The surface covered by the binder was a patch of strands and adjoining loops on a DUF5348 domain-containing protein from Oscillibacter. The binder was a nanobody of 122 residues.

Target sequence: MREGILIPDMQSGRADIHFSSDDCYGGLHCGTTMDIWLNEQWVPTRIEMDSRGWFLVGVQIETLWGQRVRIRW

Starting nanobody: QVQLVESGGGSVQAGGSLRLSCAASGSSYIILAMGWYRQAPGKQRELVAAIFNESITYYADFVKGRFTISRDNAKNTVYLQMNSLKPEDTAVYYCKALAVSKSNLNPLDGYWGQGTQVTVSS

Predicted structure:
């Protein structure tokens, strides 16, 4: 599992994960699973997209951008 | 609803430096990321550098440590310090911002500046 920060990709506006330096996941797909750091624990979730934009399924957060996540890579 | 105003372009000799600035304005939006693109005549526009908040940075390979992006979130202003400039850096440089509305954090919208000319002579 690699930890990173959920960021928008500048060129496409798609979701991506910044790991370190110039190292990113390389563009997330709908259905990609990950953990989000909430309330001092890792919570399993999945990223999806609808007409309102990108979101994380089953978690209560104001925005996905800038959130600490980890993903199997 | 987000307006971007670039400044700092101009002409310089090879080996010289320029500092570009881009100020974002707009009261209904949160600016998540800002960055710089460039386009030379007859070429495709290409990403130069980007910054998320004030710390997560990206640089294109051709930058090779010559450029530094930075951002002042309090001023909604992004900077590009360009050192060791080469004639091949000659292009129009465009500021881009990615933002969300304060009332709806979806969708993510992109905004562009008008561009500023950078000319590097040998």
């Amino acid at each position: 599992m690699r930890e990173g920060i959920l960021i928008p990709d500048m060129q496409s506006g798609r979701a991506d994960i910044h790991f370190s330096s110039d190292d990113c996941y390389g563009g997330l797909h709908c259905g990609t699973t990950m953990d989000i750091w909430l309330n001092e624990q890792w919570v399993p979730t999945r990223i999806e997209m609808d007409s309102r934009g990108w979101f994380l399924v089953g978690v209560q957060i104001e925005t996905l951008w800038g959130q600490r996540v980890r993903i199997r890579w | 609803q987000v307006q971007l105003v670039e400044s700092g372009g101009g002409s310089v000799q090879a080996g010289g430096s320029l500092r570009l600035s881009c100020a974002a304005s707009g009261s209904s939006y949160i600016i998540l990321a800002m960055g710089w693109y460039r386009q030379a005549p007859g070429k495709q526009r290409e990403l130069v550098a980007a910054i998320f908040n004030e710390s997560i940075t990206y640089y294109a390979d051709f930058v090779k440590g010559r450029f530094t992006i930075s951002r002042d979130n309090a001023k909604n202003t992004v900077y590009l310090q360009m050192n060791s400039l080469k004639p091949e850096d000659t292009a129009v440089y465009y500021c881009k911002a990615l933002a969300v509305s304060k009332s709806n954090l979806n969708p993510l919208d992109g905004y562009w500046g008008q561009g500023t000319q950078v000319t590097v002579s040998s």

All structures and outcomes here came from computation, with no affinity measured. Numbering is sequential along each chain, not by an antibody scheme, and residues belong to the binder unless marked as the target's.

The first mutant, T57S/N106L, changed a CDR2 threonine that grazed target S21 and D22 and a CDR3 asparagine that grazed target R52, G53 and W54. It greatly underperformed the starting design in silico. No reliable pose emerged, and such faint original contacts did not explain the loss.

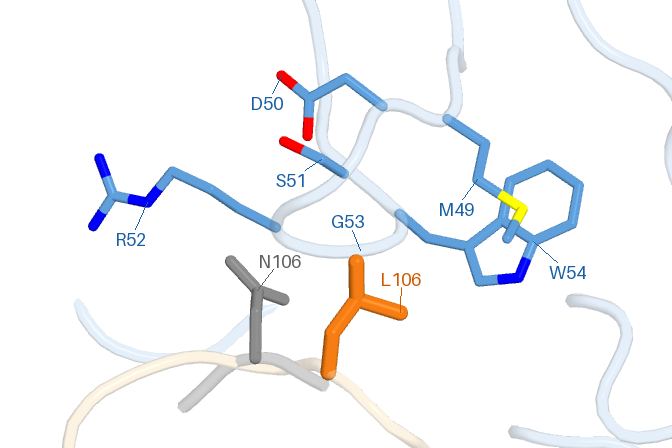
N106L beside target M49 through W54, with the old side chain gray, the new one orange and target residues blue. In every panel, a dashed line is a polar contact in that particular model; some don't hold up in repeat predictions, and the text doesn't count them.

F52L/L98N altered two hydrophobic residues: F52 in CDR2 lay against target I7, P8, W65 and G66, and L98 in CDR3 against target P8 and M10. Predicted binding was far weaker. The complex could not be modelled with confidence; shrinking one side chain and making the other polar probably undermined packing around target P8.

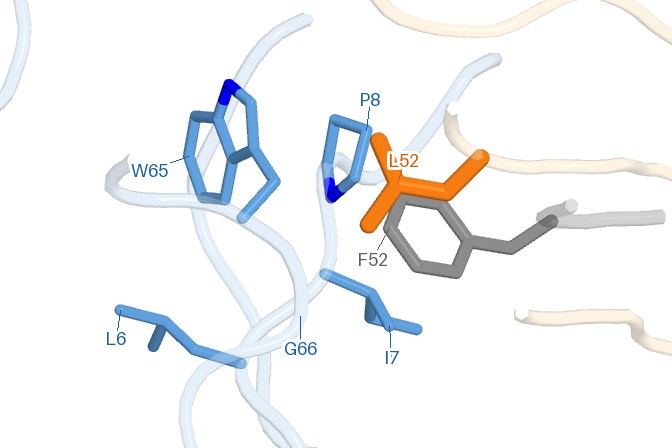
F52L near target I7, P8, W65 and G66.

F52W/L98N changed the same two residues over target P8, this time enlarging the ring. It too fell far below the start in silico, with no dependable pose. The shared L98N was a plausible cause, although neither mutant separated it from the replacement at position 52.

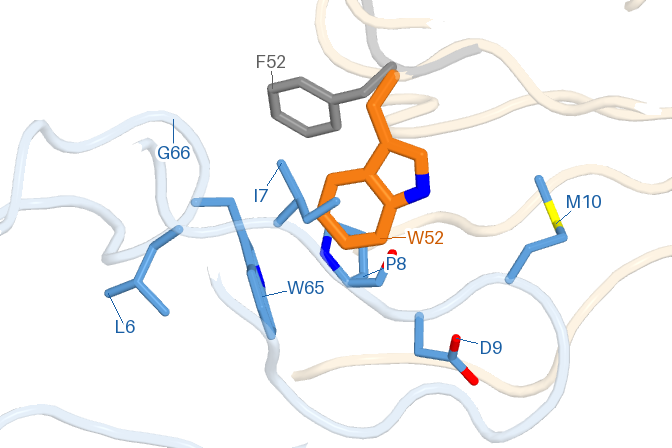
F52W laid onto the earlier design's pose, near target I7, P8, M10 and W65.

In CDR3, K96E/L98K replaced a lysine that packed against target M10 and hydrogen-bonded to its backbone, along with the leucine covering target P8 and M10. The mutant was predicted to bind more weakly than the start. Both new residues still touched target M10, but that hydrogen bond and the contact with target P8 were gone. Glutamate cannot donate to a backbone carbonyl as lysine can, and new contacts from N106 apparently did not compensate.

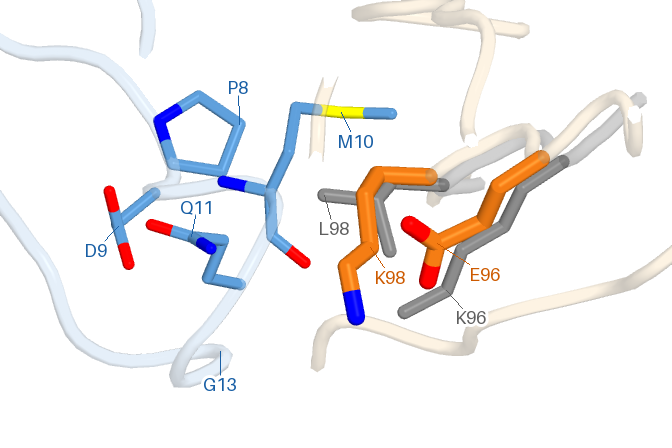
K96E and L98K near target P8, D9, M10 and Q11.

A33I/I56Y enlarged a CDR1 alanine just within reach of target M10 and a CDR2 isoleucine resting on target I5 and H18. In silico, it underperformed the start by a wide margin. Yet I33 now packed against target M10, and Y56 added target I7. The contacts did not explain the result, though crowding was possible.

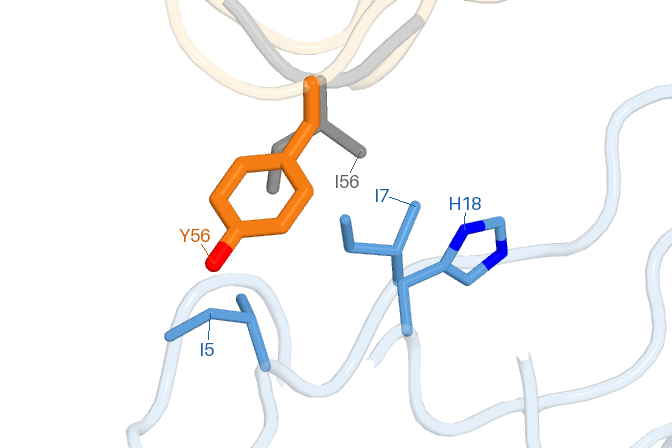
I56Y beside target I5, I7 and H18.

A33V/P107K changed the same alanine and a CDR3 proline that skimmed target R52. This mutant was predicted to bind more tightly and became the running best. V33 met target P8 and M10, K107 lay against target G53, and new hydrogen bonds joined N104 to target R52 and L105 to target W65. Valine may have filled a small hydrophobic gap, while losing proline may have let the loop settle; their contributions were not separated.

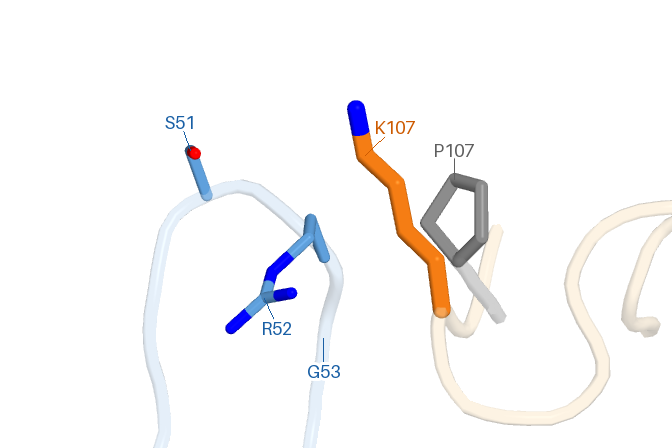
P107K beside target S51, R52 and G53.

G35S/L108R replaced a CDR1 glycine at the edge of target M10 and a CDR3 leucine seated on target P8 and W65. It was predicted to bind far more weakly than the running best. No trustworthy pose was obtained. Arginine probably suited this nonpolar patch poorly, and serine may have lacked room.

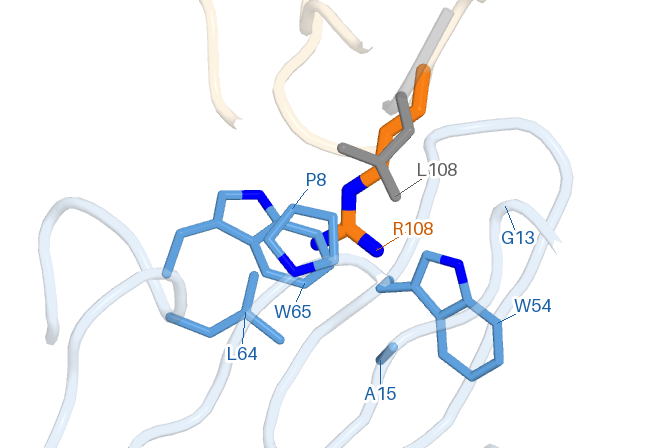
L108R laid onto the earlier design's pose, near target P8, W54 and W65.

L108F/G110A made that leucine aromatic and changed a CDR3 glycine with no lasting target contact. It outperformed the running best in silico, and both replacements were carried forward. F108 kept target P8 and W65 and added target G13, R14 and W54, while N106 and K107 gained hydrogen bonds to the target backbone. Since A110 remained out of contact, the broader ring was the likelier contributor, though it was not tested alone.

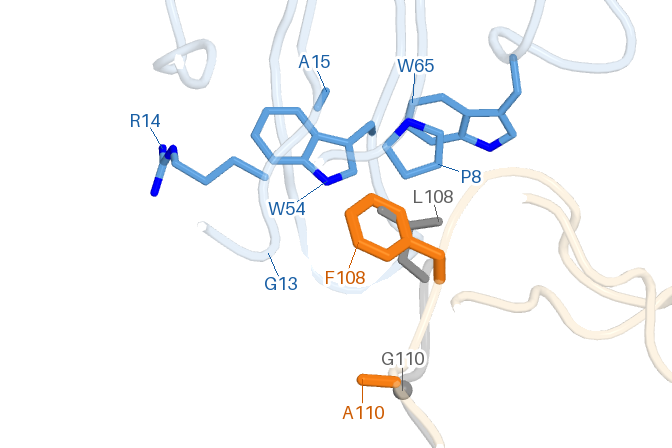
L108F and G110A with target P8, G13, R14, W54 and W65.

Y58K/S103G exchanged a CDR2 tyrosine that brushed target S21 and D22 and a CDR3 serine with no regular partner. Predicted binding was essentially unchanged, and neither replacement was kept. K58 formed a salt bridge with target D9 and a hydrogen bond with target Q11. Such polar pairs may only have repaid the cost of shedding water.

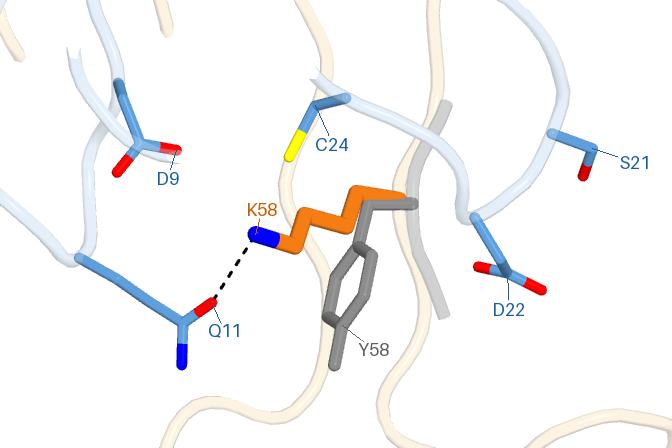
Y58K near target D9, Q11, S21 and D22.

K107L/F108L removed the broadly packed ring and a lysine that lay along target R52 and G53, hydrogen-bonded to the backbone of target S51. The mutant underperformed the running best in silico. L107 preserved the packing but could not make the bond, and L108 reached only target P8 and W65. Either loss could have mattered.

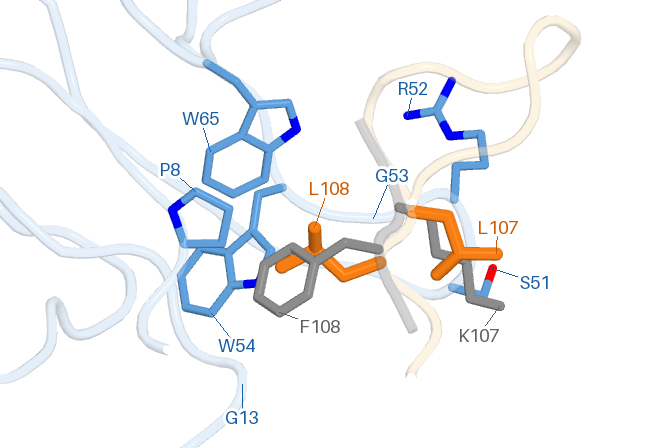
K107L and F108L with target P8, S51, R52, G53, W54 and W65.

A97N/F108Q put amides in place of a CDR3 alanine marginally touching target M10 and the ring contacting target W54 and W65. Computed binding weakened sharply. N97 made no stable contact, while Q108 retained target P8 and W65 and hydrogen-bonded to the backbone of target G13. That bond seemed a poor substitute for the ring's wider packing.

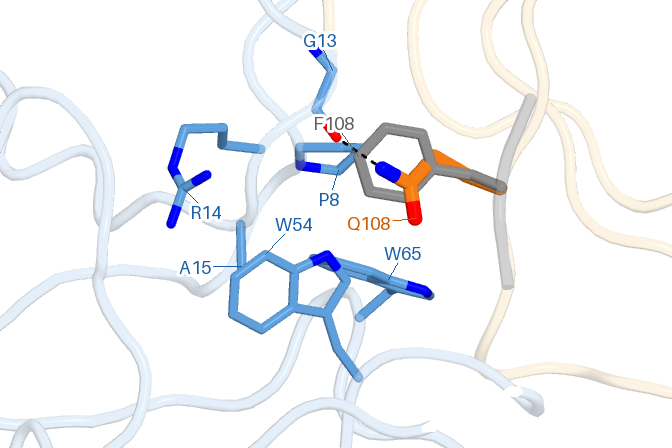
F108Q among target P8, G13, R14, W54 and W65.

G35A/A97H enlarged two residues that only lightly touched target M10. It was predicted to bind more weakly than the running best. A35 packed against the methionine and H97 found no consistent partner, but framework Y37 lost its hydrogen bond to the backbone of target M10. The extra bulk may have nudged this target loop aside.

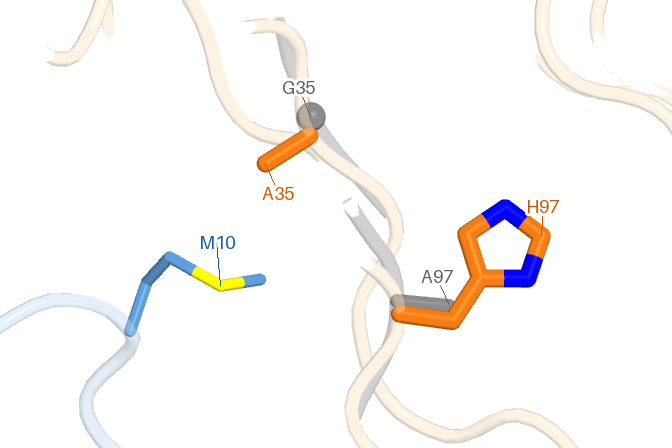
G35A and A97H with target M10.

Y59K/N104Y changed a CDR2 tyrosine grazing target D22 and the CDR3 asparagine hydrogen-bonded to the backbone of target R52. It outperformed the running best in silico and took its place. K59 remained peripheral, whereas Y104 traded the bond for packing against target R52, plausibly because aromatic rings pair well with arginine. T57 also took over from I56 at target H18, so a shift in CDR2 may have contributed.

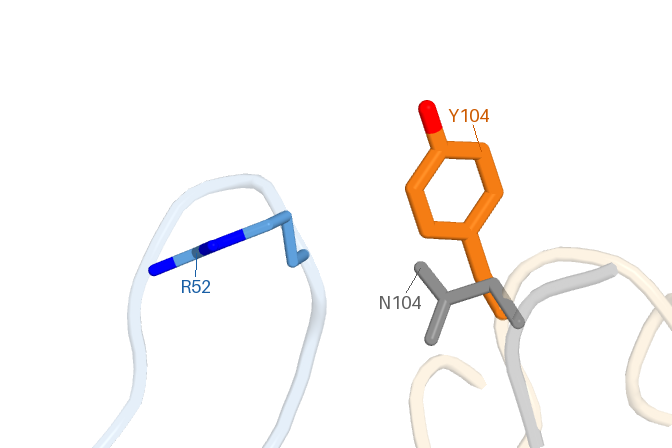
N104Y beside target R52.

F52I/K107S replaced the ring now covering target I5, I7, W65 and G66 and the lysine spanning target S51 to G53. Much weaker binding was predicted. I52 held only target I7, and S107 lost the hydrogen bond and scarcely reached the surface. The shorter side chains probably loosened two separate parts of the interface.

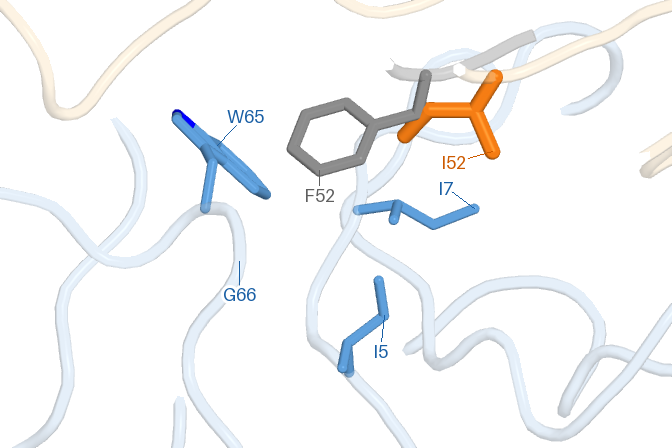
F52I near target I5, I7, W65 and G66.

L98N/F108D changed the leucine lying across target P8, D9 and M10 and the ring against both target tryptophans, W54 and W65. The mutant heavily underperformed the running best in silico. Its placement was uncertain, but an amide and a carboxylate were likely costly to bury around target P8.

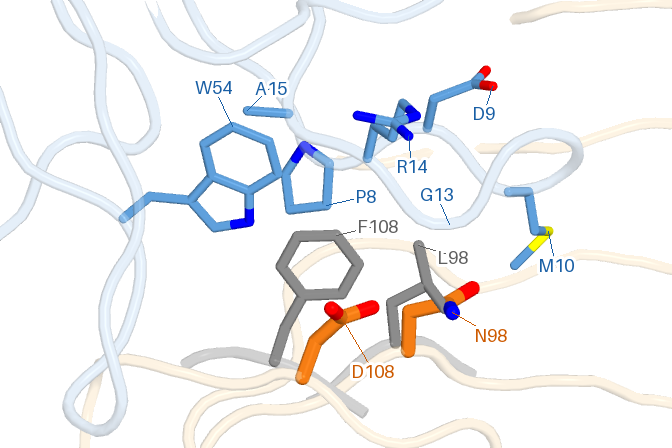
L98N and F108D laid onto the earlier design's pose, near target P8, M10, R14 and W54.

K107Q/F108L again replaced the lysine bonded to target S51 and the ring that reached target G13, R14 and W54. It was predicted to bind far more weakly than the running best. Q107 touched only target R52, L108 only target P8 and W65, and Y104 lost its packing against target R52. The disturbance appeared to spread along CDR3.

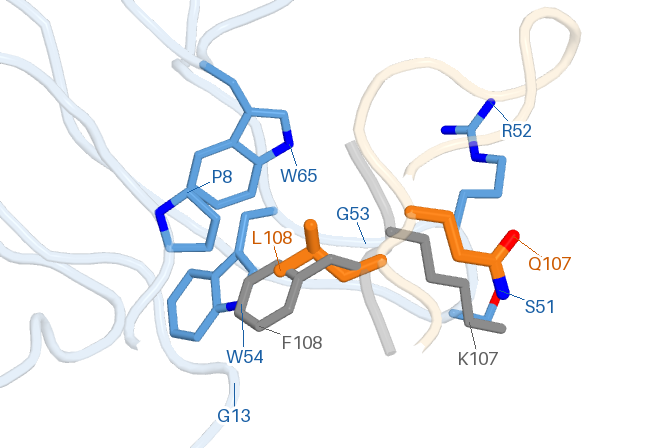
K107Q and F108L with target P8, S51, R52, G53, W54 and W65.

The best design overall carried A33V/Y59K/N104Y/P107K/L108F/G110A. It far outperformed the start in silico, and its interface was modelled with confidence.

Final nanobody: QVQLVESGGGSVQAGGSLRLSCAASGSSYIILVMGWYRQAPGKQRELVAAIFNESITYKADFVKGRFTISRDNAKNTVYLQMNSLKPEDTAVYYCKALAVSKSYLNKFDAYWGQGTQVTVSS

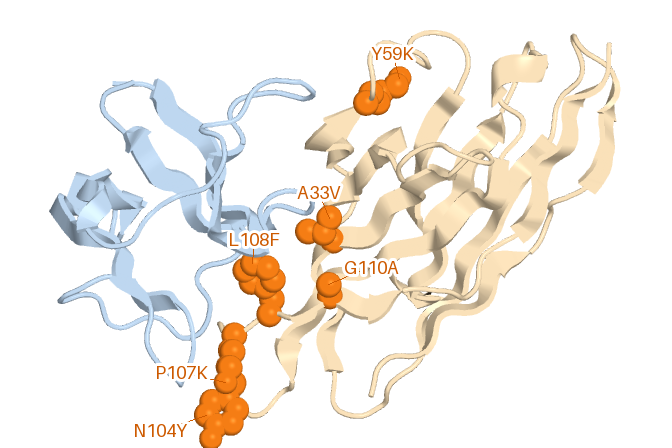
The whole final complex, with the target pale blue, the binder pale orange and side chains differing from the start as orange spheres.

The predictions favored hydrophobic cover over target I7, P8, M10, W54 and W65, supplied by phenylalanines at binder positions 52 and 108, leucine at 98 and a compact valine at 33. Around this core they favored hydrogen bonds to the target backbone: Y37 and K96 to target M10, N106 to target W54, E62 and L64, and the long K107 to target S51, with an aromatic Y104 against target R52 nearby. Because replacements came in pairs, these individual preferences remained inferences. The changes to avoid appeared to be polar or charged side chains at 98 and 108, smaller ones at 52 and 108, an acid at 96, loss of the lysine at 107, and added bulk at 35 and 97 beside target M10.